A binder for this site has to cover a patch of nonpolar side chains while accommodating the lysines, aspartates and hydroxyl-bearing loops around it. The surface belongs to a DegT/DnrJ/EryC1/StrS aminotransferase from Candidatus Collierbacteria, and the starting design is a 64-residue minibinder with two helices and a C-terminal loop. All structures and binding outcomes here are computed predictions, not measurements.

Target sequence: MFQGEPSLGSIYGEEERVAVNKTLEASMDPSVGFYAAKETLELEKEFARVCNADHAVAFNGAGSALDLIFKALHLKAGDEVISCSLNFPGTHLSIIGEGGRLILCEPDPKTINIDPFDVAKKLTPRTRAVLVTHMNGLAADVDMLKQVIDTSTLFGPDKPKIICDAARSIGTTYKGQHLGSEAWATFFSLQSKKVISTLGEGGIVTTNDTHLAETLKNYRSFGRSFEWGSNFKMTKIQTAVGLVQLEKLPHLVSLRRNLADQRNQEFSTLGEINIQEDTPYSESSYYLYTLILPENEGGKKRDQLMDILKFKYGIGSVVGNPPTYKLNQLIRSETEGQSLPIAENLGERIICLSLHPSMTQEVNQYIIDSFTNAYRDIFS

Starting binder sequence: SEIEEIVEELFKEVKKAQYASQSKEPEAIQRFKDLKELLKKYLKLFSKELLEDYKRTGKPRGIN

Folding the sequences together gives this model.
Amino acid sequence: MFQGEPSLGSIYGEEERVAVNKTLEASMDPSVGFYAAKETLELEKEFARVCNADHAVAFNGAGSALDLIFKALHLKAGDEVISCSLNFPGTHLSIIGEGGRLILCEPDPKTINIDPFDVAKKLTPRTRAVLVTHMNGLAADVDMLKQVIDTSTLFGPDKPKIICDAARSIGTTYKGQHLGSEAWATFFSLQSKKVISTLGEGGIVTTNDTHLAETLKNYRSFGRSFEWGSNFKMTKIQTAVGLVQLEKLPHLVSLRRNLADQRNQEFSTLGEINIQEDTPYSESSYYLYTLILPENEGGKKRDQLMDILKFKYGIGSVVGNPPTYKLNQLIRSETEGQSLPIAENLGERIICLSLHPSMTQEVNQYIIDSFTNAYRDIFS
Amino acid sequence: SEIEEIVEELFKEVKKAQYASQSKEPEAIQRFKDLKELLKKYLKLFSKELLEDYKRTGKPRGIN
């Protein structure tokens, strides 16, 4: 059975075993130990280089990375953060947990990413940030969002920051470059399901803001004698694996794109299904292979399609993602009165098919044929 | 409002022009740039409308 979101998104092999073994051998000397300062700097340097960013800061997880970005904003009561309603709940919980007022916005139904027009409608003098999730491996139009913010007369000198959630989008390109320098801060996840990973958990923030980078390093390591902090450090063995995984990134993305291209050729003529594929400004890493069913074909029939794929064909699928207020009661209560009809309709029409870089052409064709048969059975 | 409708249509036209500019034809690239400048002008007008709405309601547009 193929999982809709595989528990291990990357390919691990001898290179990771060697990196772990070398790290263990070097660290078992009592005078050396498992301190990761040099290794963390090396991973950060390589991540920054890949992302064309001035700085990278490594963390034990993407969730803590996002929490600390918001802590660096010093949100006050009534400060607003705009974020697309189709999202991972943890992203919105970080806004709420750091004292921000969550303002939901609509997605662009073609890309599933945040709609710059709806952001423009929801700006107020209290807006402190726009949190942009690059959904499922496809980048949002960050430059259009910058134009919306930069031309607004609602703000004094302290304009809202754009923060990008690239937890699902490492290896994605935006205007010919890897994500990581498109916004004030971009964060990545290295959790087990991601395109690359660091043995279960991990996170990276990239930024061109030297002050933010130094603040985050303080927060990560007990303040480094300057201010508040705690322990959010990545371990030595995680950094060693991260370097190996980062080196594999172009190959892993290429494998995902090749599988997706084969599917796109077949599915582009299947009814009126839309595919979350490349835009003029972004090449997808295909963390999730995402289809959008036609309008008025969502809901029960989308759920039936997912059930048939699973139980008749052995193909797992997921919805990435419903509106967060349908998934979490605190988010629902904090966003009461906000109407998101486009998000609600779109969230009922999304289906993400199983995709993994280790899939053979034969397995990929089986997935294509199975989806086609199941779709035609329900919608024809 | 009339300004909001114009802004909404300009976003649609900018998106169409962005896709057309993939051809890399000079005329398509220039049309994309011209529409972005026009959108910029109307976004400034929209900002004023949003401020007046916010002063009246205390809320972002579309929120009860």

Each variant is made from the running best and compared with it, and every substitution is in the binder.

## Gln18Arg

Gln18, in the binder's first helix, hydrogen-bonds to target Asp141 and rests against target Pro280 and Tyr281. The predicted effect of Gln18Arg is strongly unfavorable for binding, and the starting design remains the running best. The variant cannot be placed reliably on the target, so its contacts are unknown. Arginine might seem a natural partner for aspartate, but it may be too long for the space glutamine occupies.

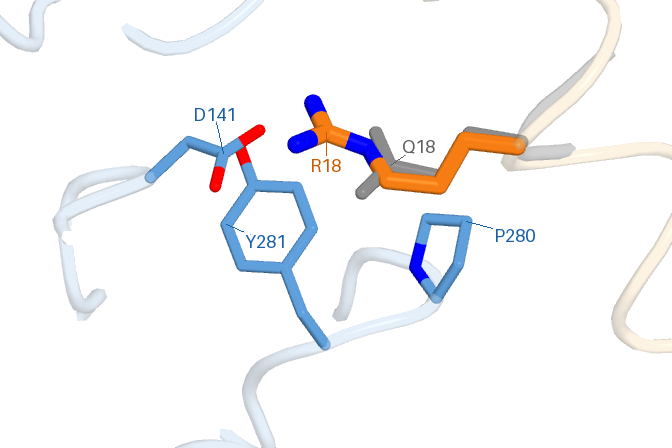
Gln18Arg overlaid on the earlier design's pose, with the old side chain gray, the new one orange, and target Asp141, Pro280 and Tyr281 blue. Dashes in these pictures mark polar contacts in a single prediction; the text goes by what most predictions agree on, which may be fewer bonds.

## Lys24Gly

Lys24 sits in the loop between the binder's helices and makes no lasting contact with the target. The predicted call on Lys24Gly is that it enhances binding, and this variant becomes the running best. Glycine makes no steady contact either. Elsewhere, binder Arg61 comes to lie against target Lys121, while binder Tyr54 loses its packing with target Arg126. Glycine may let the loop turn more easily, though the contacts do not establish a cause.

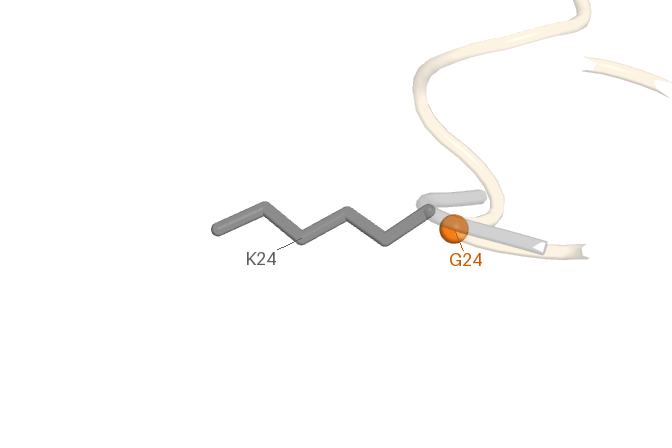
Lys24Gly, with no target residue near enough to draw.

## Asn64Arg

Asn64, the binder's last residue, only grazes target Gly337. Asn64Arg is modelled as affinity-reducing and is set aside. The arginine forms a backbone-to-backbone hydrogen bond with target Gly337, and binder Lys44 gains contact with target Thr151. These added contacts do not explain the decline, and a bond between backbones does not call for an arginine side chain.

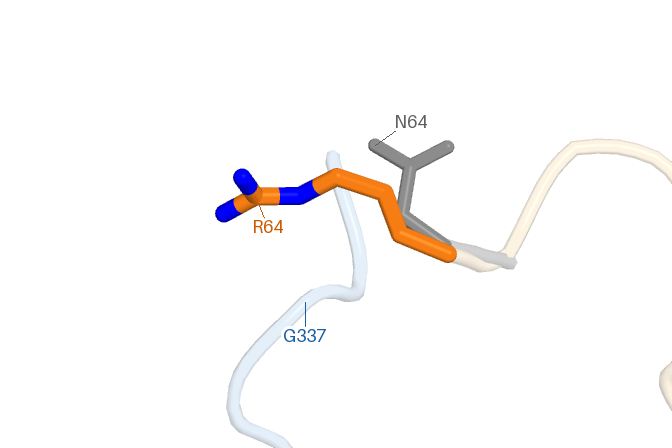
Asn64Arg beside target Gly337.

## Leu39Met

In the running best, Leu39 of the second helix lies against target Met144. Per the model, Leu39Met probably lowers affinity sharply, so leucine stays. No dependable bound arrangement emerges. Both side chains are nonpolar, which suggests that shape matters: branched leucine may fit the target, or brace the binder's helices, in a way that flexible methionine cannot.

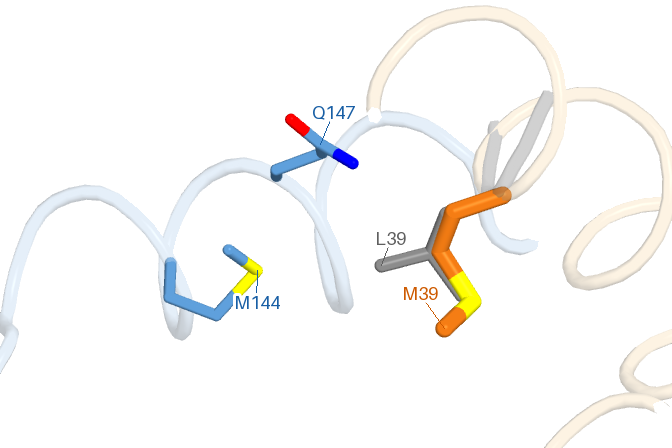
Leu39Met overlaid on the earlier design's pose, with target Met144 and Gln147.

## Glu8Lys + Lys44Gln + Ser47Gly + Tyr54Glu

On the binder's first helix, Glu8 rests on target Phe117. On its second, Lys44 brushes target Thr151 and Thr153, Ser47 meets target Ser152 and hydrogen-bonds to the backbone and side chain of target Thr153, and Tyr54 covers target Thr124 and Pro125.

When these substitutions are applied together, binding is expected to weaken greatly, and none is kept. The model finds no convincing placement. Glycine removes a hydrogen-bonding hydroxyl and tends to destabilize helices, while glutamate puts a charge where an aromatic ring was. Either could contribute, but no single substitution can be blamed.

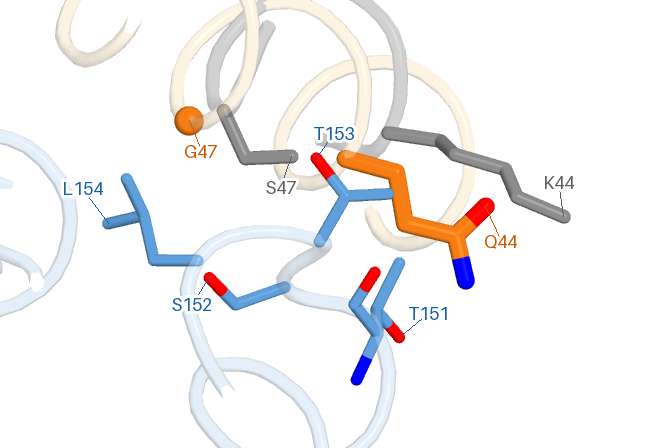
Ser47Gly and Lys44Gln overlaid on the earlier design's pose, with target Thr151, Ser152, Thr153 and Leu154.

## Glu25Ser

Glu25 follows the new glycine in the binder's connecting loop and has no stable partner on the target. The computed effect of Glu25Ser is favorable for binding, making this the running best, with Lys24Gly retained. Serine has no stable partner either, so the contacts leave the gain unexplained. A small, uncharged residue may suit the turn better.

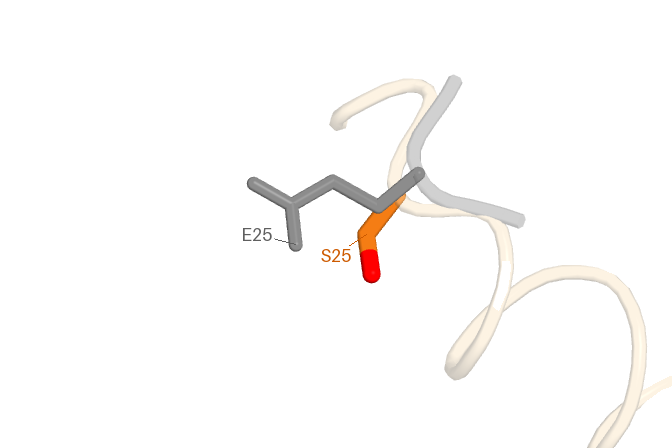
Glu25Ser, with no target residue close enough to show.

## Ser21Ala

Ser21 lies near the end of the binder's first helix, without a persistent target contact. The prediction for Ser21Ala is reduced binding, and serine is retained. Alanine gains no contact, and binder Glu4, at the far end of the helix, loses its packing against target Lys121. Alanine usually favors helices, but the serine hydroxyl may help organize this helix end. Any link to the distant contact is unclear.

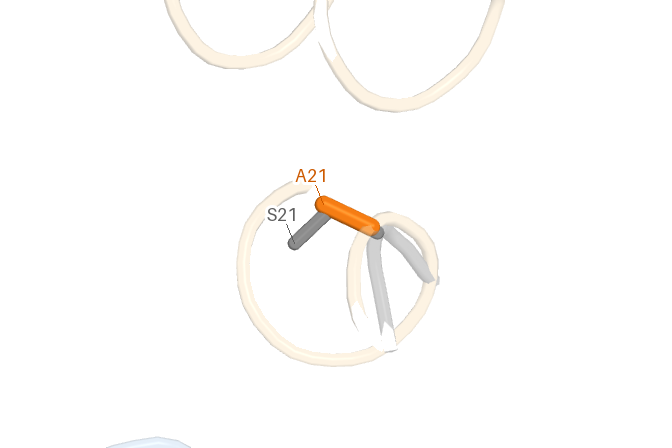
Ser21Ala, with no target residue within drawing range.

## Phe11Leu + Lys44Glu + Leu51Trp + Arg61Gln

Phe11, in the binder's first helix, nestles among target Pro116, Phe117, Met144 and Val148. Lys44 and Leu51 in its second helix touch target Thr153 and Leu154, respectively, and Arg61 in its tail lies against target Lys121.

The combination is predicted to be severely affinity-reducing, and the running best is unchanged. There is no trustworthy complex to inspect. Leucine may underfill the nonpolar patch, or tryptophan may crowd its surroundings, but neither effect can be separated from the accompanying charge changes.

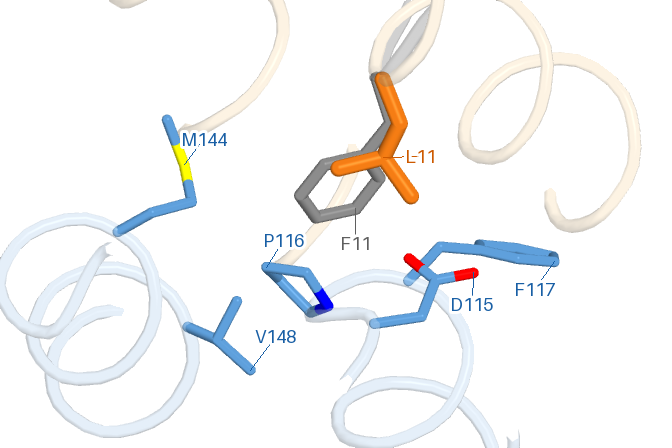
Phe11Leu overlaid on the earlier design's pose, with target Asp115, Pro116, Phe117, Met144 and Val148.

## Glu4Asn + Lys40Asn + Lys48Ser + Ile63His

Binder Glu4 touches target Phe117 and forms a salt bridge with target Lys121. In the binder's second helix, Lys40 meets target Gln147 and Thr151, and Lys48 meets target Thr153. Ile63 in the tail sits against target Ile103 and Gln338.

According to the model, this set probably lowers affinity by a wide margin, and it is dropped. Its bound position is unresolved. Losing a salt bridge, shortening the lysines and making a nonpolar contact more polar are all plausible costs, with unknown shares.

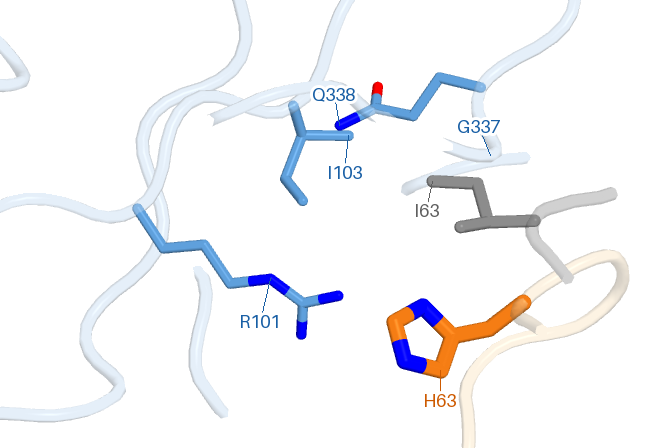
Ile63His overlaid on the earlier design's pose, with target Arg101, Ile103, Gly337 and Gln338.

## Glu8Phe + Ala28Asp + Leu51Lys + Asn64Arg

In the binder, Glu8 contacts target Phe117, Leu51 contacts target Leu154, and Asn64 skims target Gly337. Ala28, early in the second helix, has no steady target contact. With these substitutions applied, binding is predicted to strengthen, and all four enter the running best.

The partners stay the same: binder Phe8 lies on target Phe117, binder Lys51 on target Leu154, and binder Arg64 just reaches target Gly337, while binder Asp28 has none. An aromatic ring may suit the target's phenylalanine better than a carboxylate does, and lysine's carbon chain can preserve nonpolar packing. The credit nevertheless belongs to the group. Asn64Arg alone is unfavorable in an earlier background, so it may be a cost that the others outweigh.

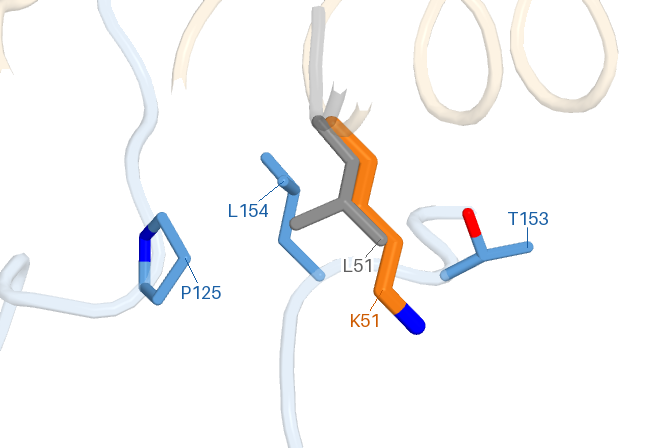
Leu51Lys with target Pro125, Thr153 and Leu154.

## Ser47His

Binder Ser47 sits against target Ser152 and hydrogen-bonds to both backbone and side chain of target Thr153. The modelled effect of Ser47His is unfavorable for binding, so serine stays. Histidine still touches target Ser152 but loses the hydrogen bonds. Binder Leu39 also loses target Met144, and binder Lys44 and Lys48 lose target Thr153, although binder Gln18 gains a hydrogen bond to target Asp141. The larger ring probably nudges the second helix away from the surface.

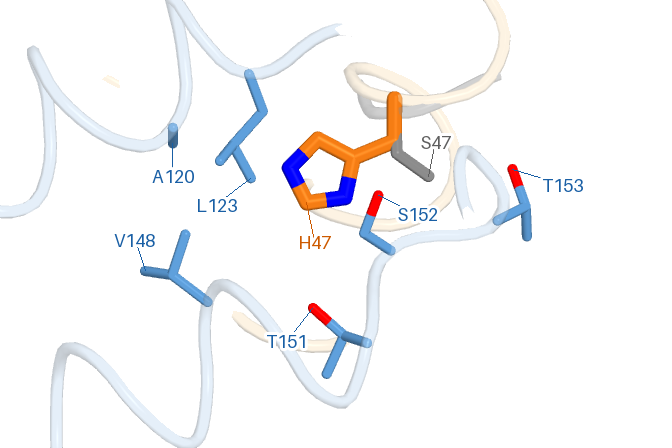
Ser47His with target Ala120, Leu123, Val148, Thr151, Ser152 and Thr153.

## Lys15Arg

Lys15, in the binder's first helix, forms a salt bridge with target Asp108. The predicted call on Lys15Arg is essentially no change in binding, and the running best keeps lysine. Arginine preserves the bridge but also comes close to the positive charge of target Lys110. Either basic residue appears to serve, with repulsion perhaps offsetting any advantage of arginine.

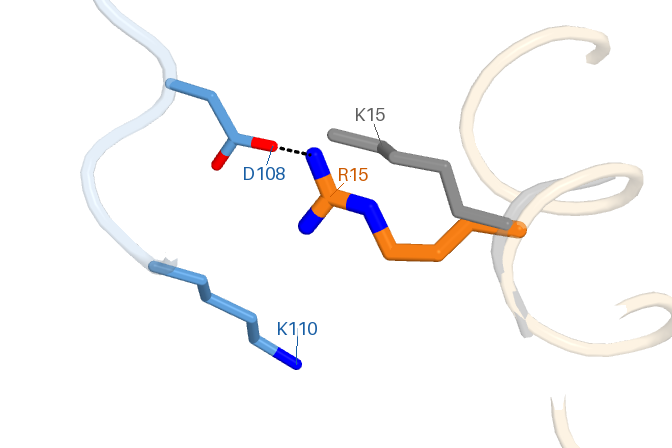
Lys15Arg with target Asp108 and Lys110.

## Tyr19Lys

Tyr19, late in the binder's first helix, lies against target Pro280. Tyr19Lys is computed to be strongly affinity-reducing and is not adopted. The model cannot settle on a bound structure. Aromatic faces pair well with proline rings, and a flexible, charged lysine probably cannot supply the same surface.

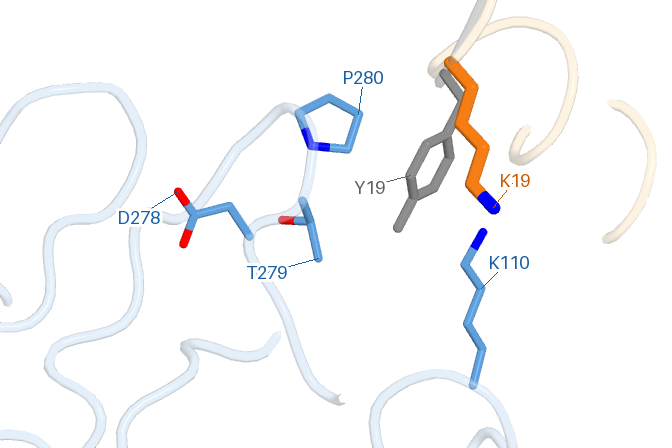
Tyr19Lys overlaid on the earlier design's pose, with target Lys110, Asp278, Thr279 and Pro280.

## The resulting design and the site's preferences

The overall best carries Glu8Phe + Lys24Gly + Glu25Ser + Ala28Asp + Leu51Lys + Asn64Arg. It is predicted to bind far better than the starting design, with a confidently modelled interface.

Final binder sequence: SEIEEIVFELFKEVKKAQYASQSGSPEDIQRFKDLKELLKKYLKLFSKELKEDYKRTGKPRGIR

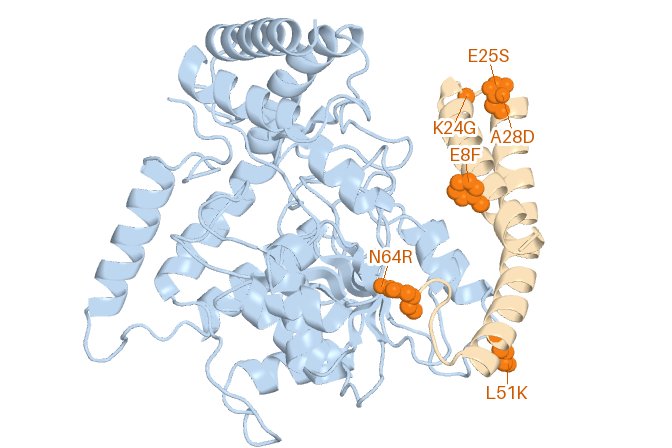
The final complex, with the target pale blue, the binder pale orange, and side chains that differ from the start as orange spheres.

The predictions favor a nonpolar center, with binder Val7, Phe8, Phe11, Leu39 and Leu43 covering the patch formed by target Pro116, Phe117, Met144 and Val148. Binder Gln18 and aromatic Tyr19 meet target Pro280. Binder Phe46, Leu50, Tyr54, Pro60 and Ile63 extend the packing over target Ala120, Lys121, Thr124, Pro125 and Ile103. Among these binder positions, only 18, 19 and 39 are tested singly; the case for the others rests on modelled contacts and grouped substitutions.

Around that center, the favored polar residues are a small hydrogen-bonding serine at binder position 47 for target Thr153, lysine or arginine at 15 for target Asp108 and, less certainly, glutamate at 4 for target Lys121. Away from the interface, the predictions favor keeping binder Ser21 and using Gly24 and Ser25 in the connecting loop. They argue against arginine at 18, lysine at 19, methionine at 39 and histidine at 47, and for caution in replacing several packing residues at once.